# Designing a minibinder for an alanine-rich face of ribose-phosphate diphosphokinase

The target is ribose-phosphate diphosphokinase, the enzyme that makes the nucleotide precursor PRPP; the chain shown may be one domain of it. The chemical problem is a site with few large features. Its centre is a helix face lined with alanines, which offers a binder shallow greasy contact and little to grip. Around it lie a histidine and a serine, a lysine that brings positive charge, a tyrosine, and stretches of loop with exposed backbone. A binder has to fill the shallow parts closely and still satisfy the polar edges.

Target sequence: MSLGIQTYQGAVNPSHQQANFYRLPAASDENHYRLFQFGAGENHVQLLVSPAKRVTIYFGYRGDHSMIQLLLLTDALRRSGAEQIDLLLPYMPGARQDRVCNVGEALSVKVYASLINQQQYASVSVFDPHSDVTAALLDRVQVIDNHSFVAAIAAQLTGELVLVSPDAGANKKVFGLAKALKGMPVIRADKHRDVVNGHIIATEVFCDDLSGKTCLIVDDICAGGRTFIELAIKLKQKGAQSVILIVSHYEDKANELALRDAGIDRLFCTDSLGTPTHISSEFCDCHAVLSYMNY

Starting binder, 77 residues: GESLLEYFLRMYKFIAMLPSPKGYVLFTFYDKKNKKYLYVVFPKKDLNSADALIESDKELTDEEAEELFEEIIRRLQ

Predicted starting complex, target first:
């Protein structure tokens, strides 16, 4: 009776070097492990390359099934001799659900953090997490801010650059970014709400004139992009020469035409949630998030 | 591939960026391995090359970094 992992069968491998880096999902030219499913839908992982004693996993979250794949990969690595595993987790799943807003809701970020903590990674590096709650919940966490990512983009842009803080809740992060991008001014904005019903009735931009300015709207995530449309329109009404949207995480859900019609000239994101496929490459410039994680 | 700027951003801790209207940017990095600050001038037109790299044992003040940057730009013109 055969127990445990079957060895890879096939062509002779002239190199038997141990791997110290595993990507999930795998790069197209990597063959470190295989993924498959059983008939009932269970995910499974089989290593094809033996691990070194110290291993790094890069985990790009691709939906909840990928969480199970991560746990299985971790188990396979330890069974095969990995003694220390560091996790690169650019996008923290559930981070936006970091408080209970309505009666009966789960606290999603806590659930995902519990799964990660149970794996006892030696370190967990996260890129531009939504809030401080992620760092409070994750064991042995290293938070990597977006400063180098935005700096790399700003370096390639022309014109007079200004940062835009989209609301009061973003001010702390945007002024922290401005400090690293020395000499870059910040324009504040905020949302007006109807005092009776709480609906957002307007976005206000606190400046007189943006003529000649390239405005950088910087945020952690873009889903459909709707939250940026009204802001972009207001910036253009103030005379902004260009409006650039920079987000750390992109869900590949934005309506490109709606963003362009609002006056957004370009979108910059990372591949933390995968390379976008529903938006044109002429409009959206996707960076490899691993380049900014100090790996 | 990876530009020289992207290489530095991957290898070193990013500290700050200072642009110039003359088409250059100064990046400040910290090299944790050698315990050195790196002051690197890139032309905005070609982020695959660096026109200057200065090592320092200590972080320069904002004024010192601006003076260094202006001197480097003057020599490049």
């Amino acid at each position: 009776m055969s127990l445990g992992i079957q060895t890879y069968q096939g062509a002779v491998n002239p190199s038997h070097q141990q791997a110290n880096f595993y990507r999930l999902p795998a790069a197209s030219d990597e063959n470190h492990y295989r993924l498959f499913q059983f008939g009932a839908g269970e995910n499974h992982v089989q290593l094809l390359v033996s691990p070194a004693k110290r291993v790094t996993i890069y985990f790009g979250y691709r939906g909840d099934h990928s969480m199970i794949q991560l746990l299985l990969l971790t188990d396979a690595l330890r069974r095969s001799g990995a003694e220390q595993i560091d996790l690169l987790l650019p996008y923290m799943p559930g981070a936006r659900q970091d408080r209970v807003c309505n009666v009966g809701e789960a606290l999603s970020v806590k659930v995902y953090a519990s799964l990660i903590n149970q794996q006892q990674y030696a370190s967990v590096s996260v890129f531009d997490p939504h809030s401080d709650v992620t760092a409070a919940l994750l064991d042995r966490v290293q938070v990597i801010d977006n400063h180098s990512f935005v700096a790399a983009i700003a370096a390639q842009l022309t014109g007079e650059l200004v940062l835009v803080s989209p609301d009061a809740g973003a001010n702390k992060k945007v002024f922290g970014l401005a400090k690293a991008l020395k000499g870059m001014p910040v324009i504040r904005a905020d949302k007006h709400r109807d005092v009776v019903n709480g609906h957002i009735i307007a976005t206000e931009v606190f400046c007189d004139d943006l003529s000649g300015k390239t405005c950088l709207i910087v945020d952690d995530i873009c889903a459909g992009g709707r939250t940026f449309i009204e802001l972009a329109i207001k910036l253009k009404q103030k005379g902004a020469q260009s409006v650039i949207l920079i987000v750390s995480h992109y869900e590949d859900k934005a309506n490109e035409l709606a963003l362009r019609d609002a006056g957004i000239d370009r979108l910059f994101c990372t591949d933390s949630l995968g390379t976008p496929t529903h938006i044109s490459s002429e409009f959206c410039d996707c960076h490899a998030v691993l380049s900014y994680m100090n790996y | 591939g990876e530009s020289l700027l992207e290489y530095f951003l991957r290898m070193y801790k990013f500290i700050a960026m200072l642009p110039s209207p003359k088409g250059y940017v100064l990046f400040t990095f910290y090299d944790k391995k050698n315990k050195k600050y790196l002051y690197v001038v890139f032309p905005k037109k070609d982020l695959n090359s660096a026109d200057a790299l200065i090592e320092s044992d200590k972080e320069l003040t904002d004024e010192e970094a601006e003076e260094l940057f202006e001197e480097i730009i003057r020599r490049l013109q």

The structures and the outcomes on this page are all computed: whether a mutation helps or hurts binding is a prediction that no experiment has confirmed.

In the starting model, the binder's first strand does much of the work. F14 sits against the target's H147, S148 and A151. M17 touches A151 and L181, and its backbone hydrogen-bonds with the backbone of A180 and K182. A16 and L18 lie against K182, which also forms a salt bridge with D62 on the binder's second helix. L9 on the first helix meets A152, V25 and F27 on the second strand cover A151 and A155, and the loop residues K44 and L47 reach A155 and its neighbours.

Each mutant below is built from the best design so far and compared with it.

## L18H and L47F

With L18H on the first strand and L47F in the loop, predicted binding is essentially unchanged, so the starting design stays. H18 still lies against the target's K182, and F47 still covers A155 and Q156, as the leucines did. Elsewhere, L9 loses A152 and K44 loses its contact with A155. The likely reading is that both new side chains are large enough to keep the old contacts without adding any.

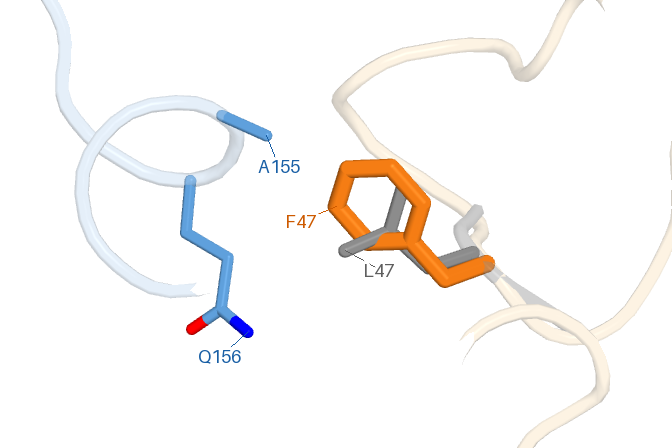
L47F beside the target's A155 and Q156, with the old binder laid onto the new pose; the old side chain is gray, the new one orange and the target residues blue. These views use one predicted model apiece and draw its polar contacts as dashes; only those that persist from model to model count as bonds in the text.

## F14Y

F14Y, on the first strand, is predicted to bind far more weakly and is not kept. F14 rests on H147, S148 and A151 of the target, but the model finds no reliable placement for the mutant, so there are no new contacts to read. Tyrosine is phenylalanine plus a hydroxyl, which suggests that this spot tolerates an added polar group poorly.

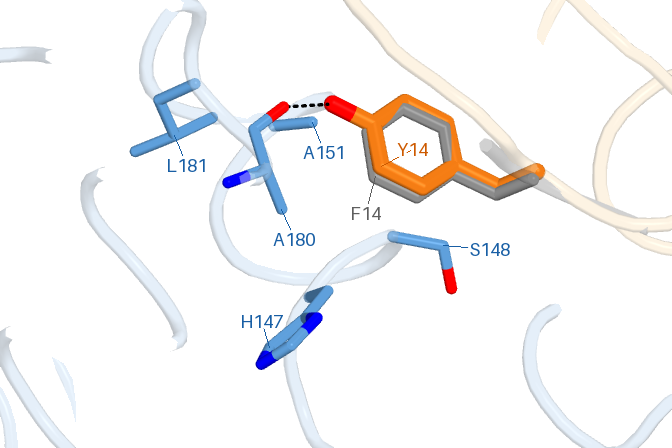
F14Y near the target's H147, S148, A151, A180 and L181.

## E6M and K44Q

Together, E6M on the first helix and K44Q in the loop improve predicted binding, and this mutant becomes the best design so far. E6 has no steady partner on the target, whereas M6 lies against Y292. K44 touches A155 and hydrogen-bonds to the backbone of L157; Q44 uses its side chain to hydrogen-bond to the backbone of both A155 and L157. Swapping a charge for a greasy side chain next to a tyrosine plausibly helps, but the two mutations are not separated.

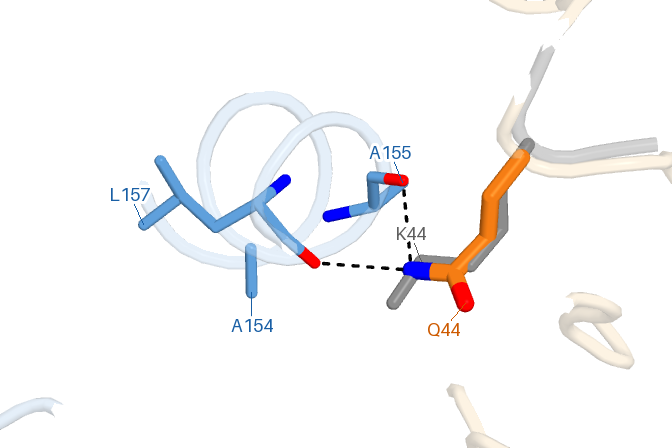
K44Q near the target's A154, A155 and L157.

## L9M and F14E

The mutant with L9M on the first helix and F14E on the first strand has much weaker predicted binding, and the best design so far is unchanged. Before the mutations, L9 meets A152 and F14 covers H147, S148 and A151. Afterwards the model gives no trustworthy pose. A negative charge in place of a greasy ring is a probable cause, though L9M may contribute.

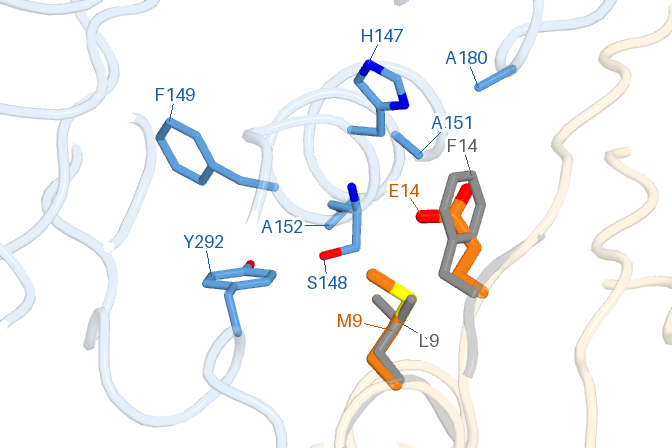
F14E and L9M, with the mutant laid onto the earlier design's pose, near the target's H147, S148, F149, A151, A152, A180 and Y292.

## M17I and L47F

M17I, in the middle of the first strand, combined with L47F is predicted to bind far more weakly, and it is dropped. In the best design so far, M17 reaches A151, A154, A155 and L181. I17 keeps only A151 and L181, and its backbone bonds with A180 but no longer with K182. F47 holds A155 and Q156 as before, while L9 loses A152. Isoleucine's shorter reach may explain the thinner contact at 17.

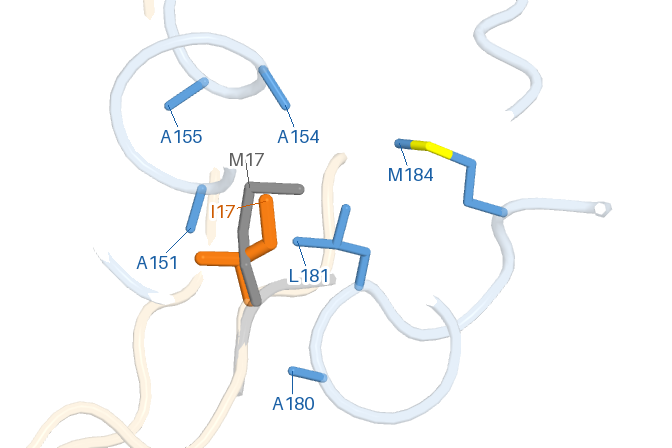
M17I near the target's A151, A154, A155, A180, L181 and M184.

## F14M and M17K

Changing two first-strand residues at once, F14M and M17K, sharply reduces predicted binding, so neither is carried forward. The old side chains cover H147, S148 and A151 from position 14, and A151, A154, A155 and L181 from position 17. No dependable pose replaces them. Lysine's charge is a poor match for alanines and a leucine, which may account for part of the loss.

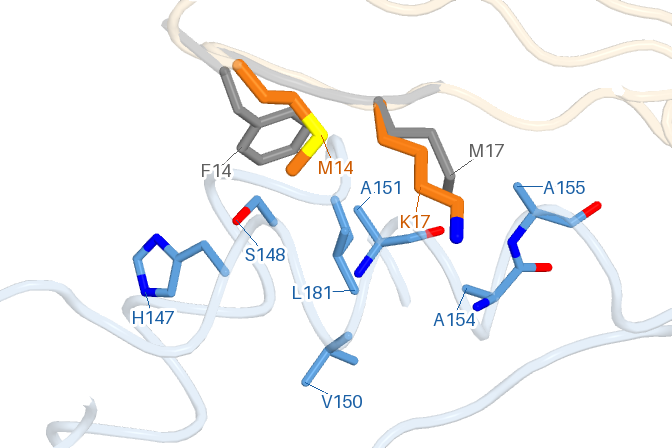
M17K and F14M, with the mutant laid onto the earlier design's pose, near the target's H147, S148, V150, A151, A154, A155 and L181.

## R10S and M17F

R10S on the first helix with M17F on the first strand reduces predicted binding, plainly rather than drastically, and is set aside. F17 meets the same alanines and L181 as M17, but the backbone bond with K182 disappears. At position 10, arginine and serine alike make only glancing contact with the end of the site, around S291. The contacts point to no cause beyond that one missing hydrogen bond.

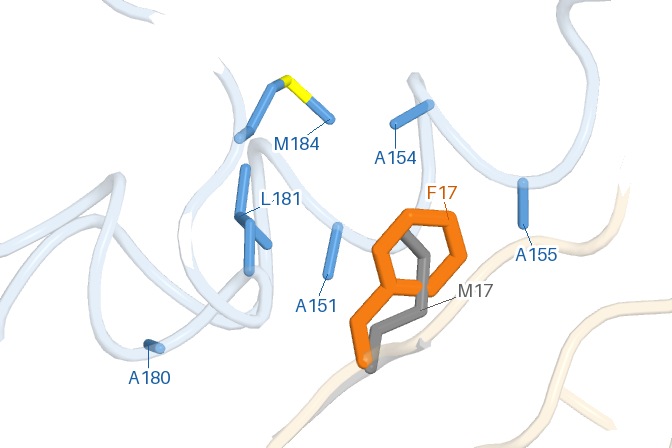
M17F near the target's A151, A154, A155, A180, L181 and M184, with the old binder laid onto the new pose.

## P19L

P19L, at the end of the first strand, improves predicted binding on its own and gives a new best design so far. P19 has no steady contact with the target, while L19 reaches L161. One greasy side chain meeting another is a likely source of the gain, and with no second mutation the credit belongs to this position.

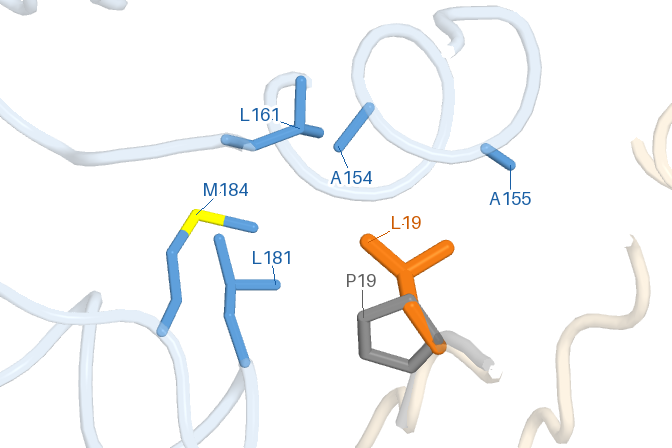
P19L near the target's A154, A155, L161, L181 and M184.

## Y12I and F14L

Y12I, in the loop before the first strand, and F14L together are predicted to bind more weakly, so the best design so far stands. Y12 only grazes N294, and I12 loses even that. L14 keeps H147 and S148 but gives up A151. L9 gains S148 and R10 gains S291, yet these do not make up the difference. Leucine is smaller than phenylalanine, which fits the lost alanine contact.

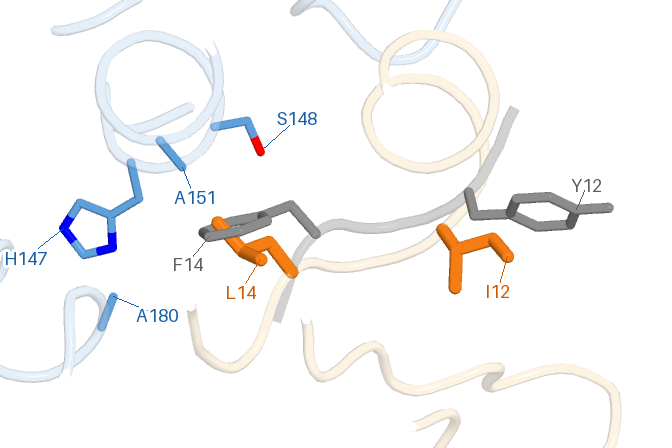
F14L and Y12I near the target's H147, S148, A151 and A180.

## M17Y and D62E

With M17Y on the first strand and D62E on the second helix, predicted binding falls steeply, and the mutant is rejected. Y17 touches everything M17 does and adds M184, so lost contact at 17 is not the explanation. E62 still lies against K182, but the salt bridge is gone from the model. That missing charge pairing is a plausible cost, though the mutant cannot show which mutation matters more.

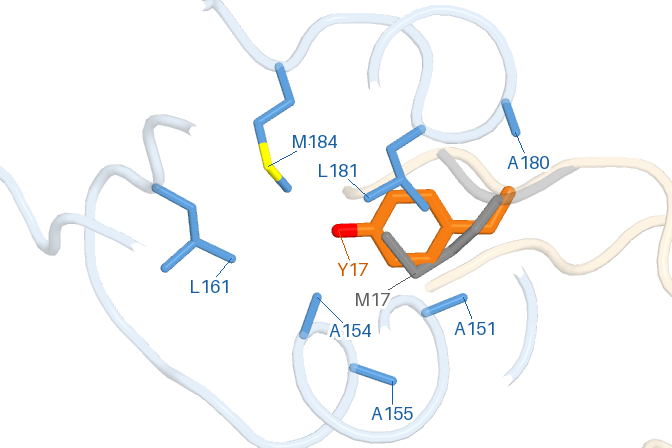
M17Y near the target's A151, A154, A155, L161, A180, L181 and M184.

## M17V and F27A

M17V and F27A, on neighbouring strands, leave the mutant with far weaker predicted binding, and it is not kept. V17 holds A151 and L181 but loses A154 and A155. F27 covers A151 and A155, whereas A27 has no steady contact at all. Both side chains shrink, which probably leaves the alanine face poorly covered; a new contact between L9 and S148 does not compensate.

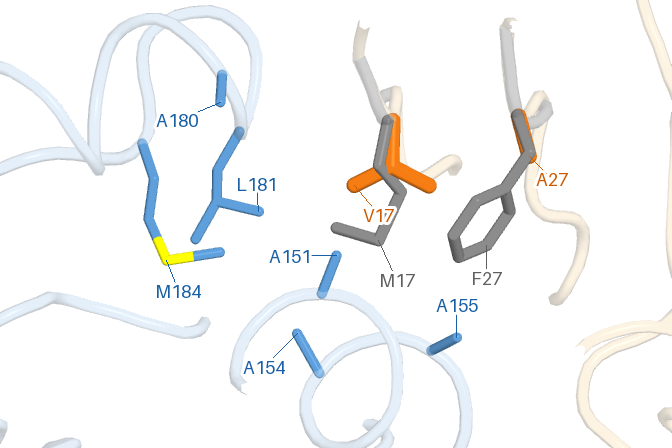
M17V and F27A near the target's A151, A154, A155, A180, L181 and M184.

## I15W and M17F

I15W and M17F, both on the first strand, again bring a large drop in predicted binding, and the best design so far remains. I15 only brushes A180, and W15 does no more. F17 trades A155 for M184 and keeps its backbone bond with A180. These small shifts do not explain the size of the loss.

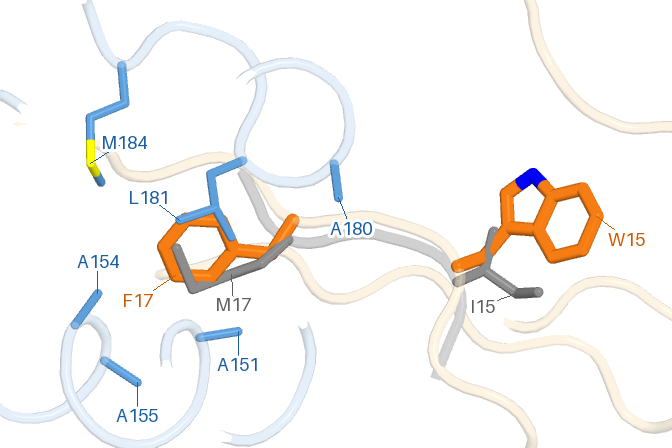
M17F and I15W near the target's A151, A154, A155, A180, L181 and M184.

## L9I and L18M

L9I on the first helix and L18M on the first strand are together predicted to bind more tightly, and they are carried forward. I9 keeps A152, adds Y292, and its backbone hydrogen-bonds to N294, as does that of Y12. M18 stays against K182, just as L18 does. The new contacts gather around position 9, but the mutations come as a pair and the gain cannot be assigned to either.

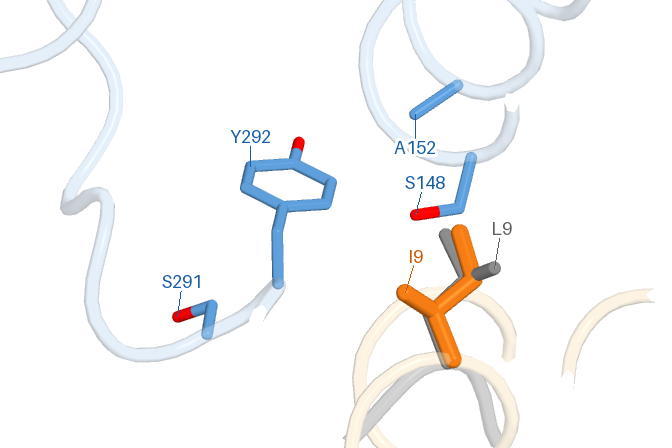
L9I near the target's S148, A152, S291 and Y292.

## A16S and L19P

A16S together with L19P, which restores the original proline, reduces predicted binding, and the best design so far holds. S16 still sits against K182. P19 has no steady contact, so L161 is left uncovered. Losing that greasy contact is the likelier cause, though A16S is not tested alone.

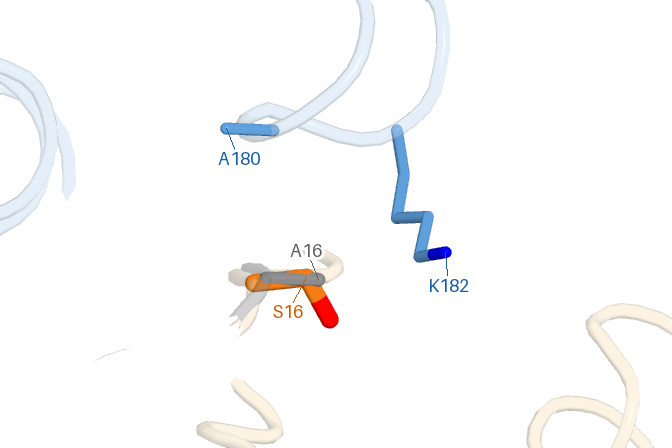
A16S near the target's A180 and K182.

## I9T and A16G

I9T on the first helix and A16G on the first strand greatly reduce predicted binding, so both are discarded. T9 keeps Y292, touches S148 and hydrogen-bonds through its side chain to the backbone of S291, but I9's contact with A152 and its backbone bond to N294 are gone. G16 only skims A180 and K182. Several neighbours also shift, some gaining contacts and some losing them. Threonine is more polar than isoleucine, which may suit A152 less well.

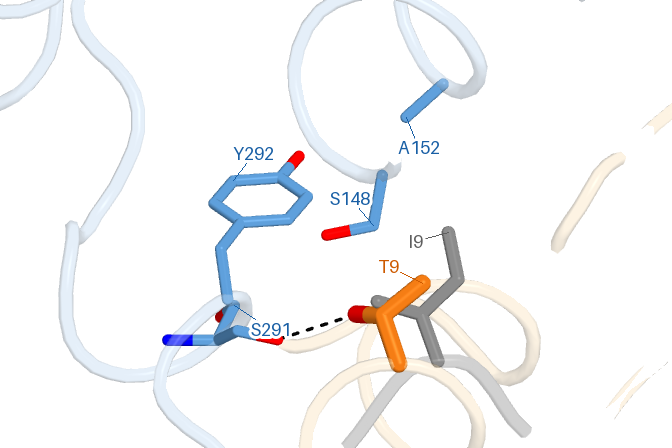
I9T near the target's S148, A152, S291 and Y292.

## L19V and F27Y

L19V on the first strand with F27Y on the second is predicted to bind much more weakly and goes no further. V19 no longer reaches L161, plausibly because it is shorter than leucine. Y27 keeps A151 and A155 and gains side-chain hydrogen bonds to the backbone of A151 and A152. Even so, I9 loses A152, and L47 loses both A155 and Q156.

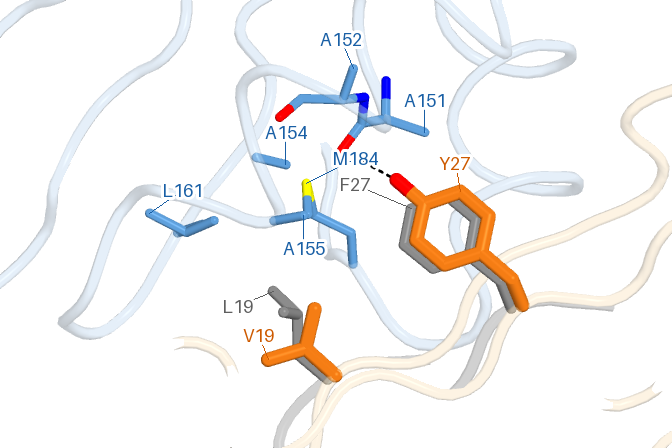
F27Y and L19V near the target's A151, A152, A154, A155, L161 and M184.

## R10Q and M17Y

R10Q on the first helix and M17Y on the first strand give a large fall in predicted binding, and the mutant is rejected. Q10 gains a side-chain hydrogen bond to S291, but the backbone bonds from positions 10 and 12 to N294 vanish. Y17 keeps M17's contacts and adds A155, while L19 loses L161 and V25 loses A155. The losses lie around the mutated residues rather than at them, and their cause is unclear.

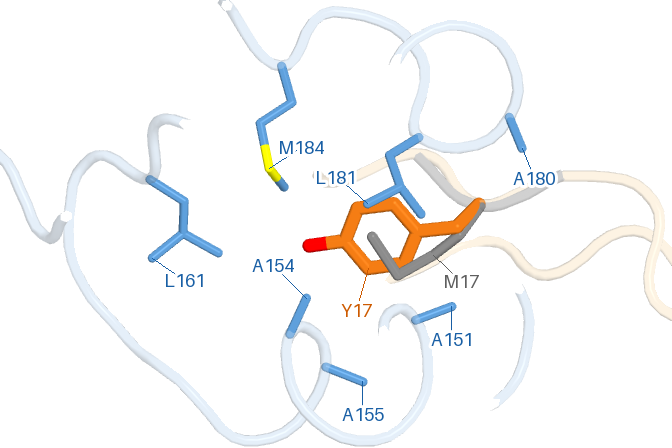
M17Y near the target's A151, A154, A155, L161, A180, L181 and M184.

## The best design overall

The best design overall is the L9I and L18M mutant, which also carries E6M, K44Q and P19L. Its predicted binding is much improved over the start, and its modelled interface is confident.

Final binder: GESLLMYFIRMYKFIAMMLSPKGYVLFTFYDKKNKKYLYVVFPQKDLNSADALIESDKELTDEEAEELFEEIIRRLQ

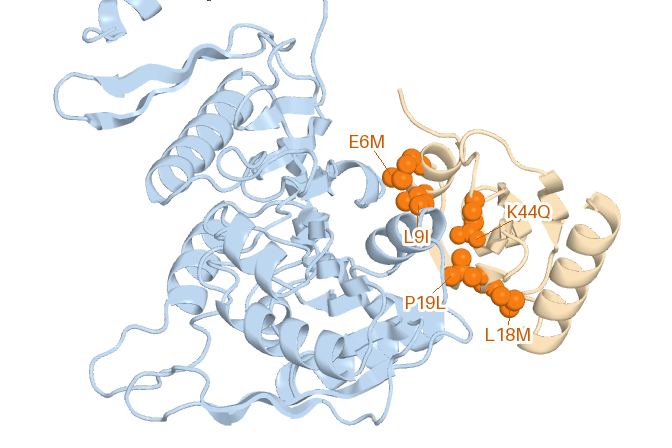
The whole final complex, with the target in pale blue, the binder in pale orange and the side chains that differ from the start as orange spheres.

## What this target wants from a binder

The predictions favor a greasy first strand laid along the alanine helix. Position 14 wants phenylalanine, against H147, S148 and A151. Tyrosine alone is costly there, and glutamate, methionine and leucine all appear in weaker mutants, though always with a partner. Position 17 favors methionine: isoleucine, valine, lysine, phenylalanine and tyrosine all come with losses, but never as single mutations.

Position 19 wants leucine to reach L161. The gain over proline is isolated, while valine is tried only alongside F27Y. Position 27 seems best left as phenylalanine over A151 and A155, since alanine and tyrosine both occur in much weaker mutants, again with partners.

At the edges, the model favors a greasy residue at 6 against Y292, isoleucine at 9 near A152 and Y292, and glutamine at 44 bonding to loop backbone, although each arrives as part of a pair. Aspartate at 62 is worth keeping to pair with K182's positive charge. Position 18 looks more forgiving, and position 47 accepts phenylalanine in one mutant but not clearly in another.

What to avoid is charge or added polarity at the centre of the strand, and side chains too short to cover the alanines. A longer list of contacts is not enough either: several mutants keep or gain contacts and are still predicted to bind more weakly.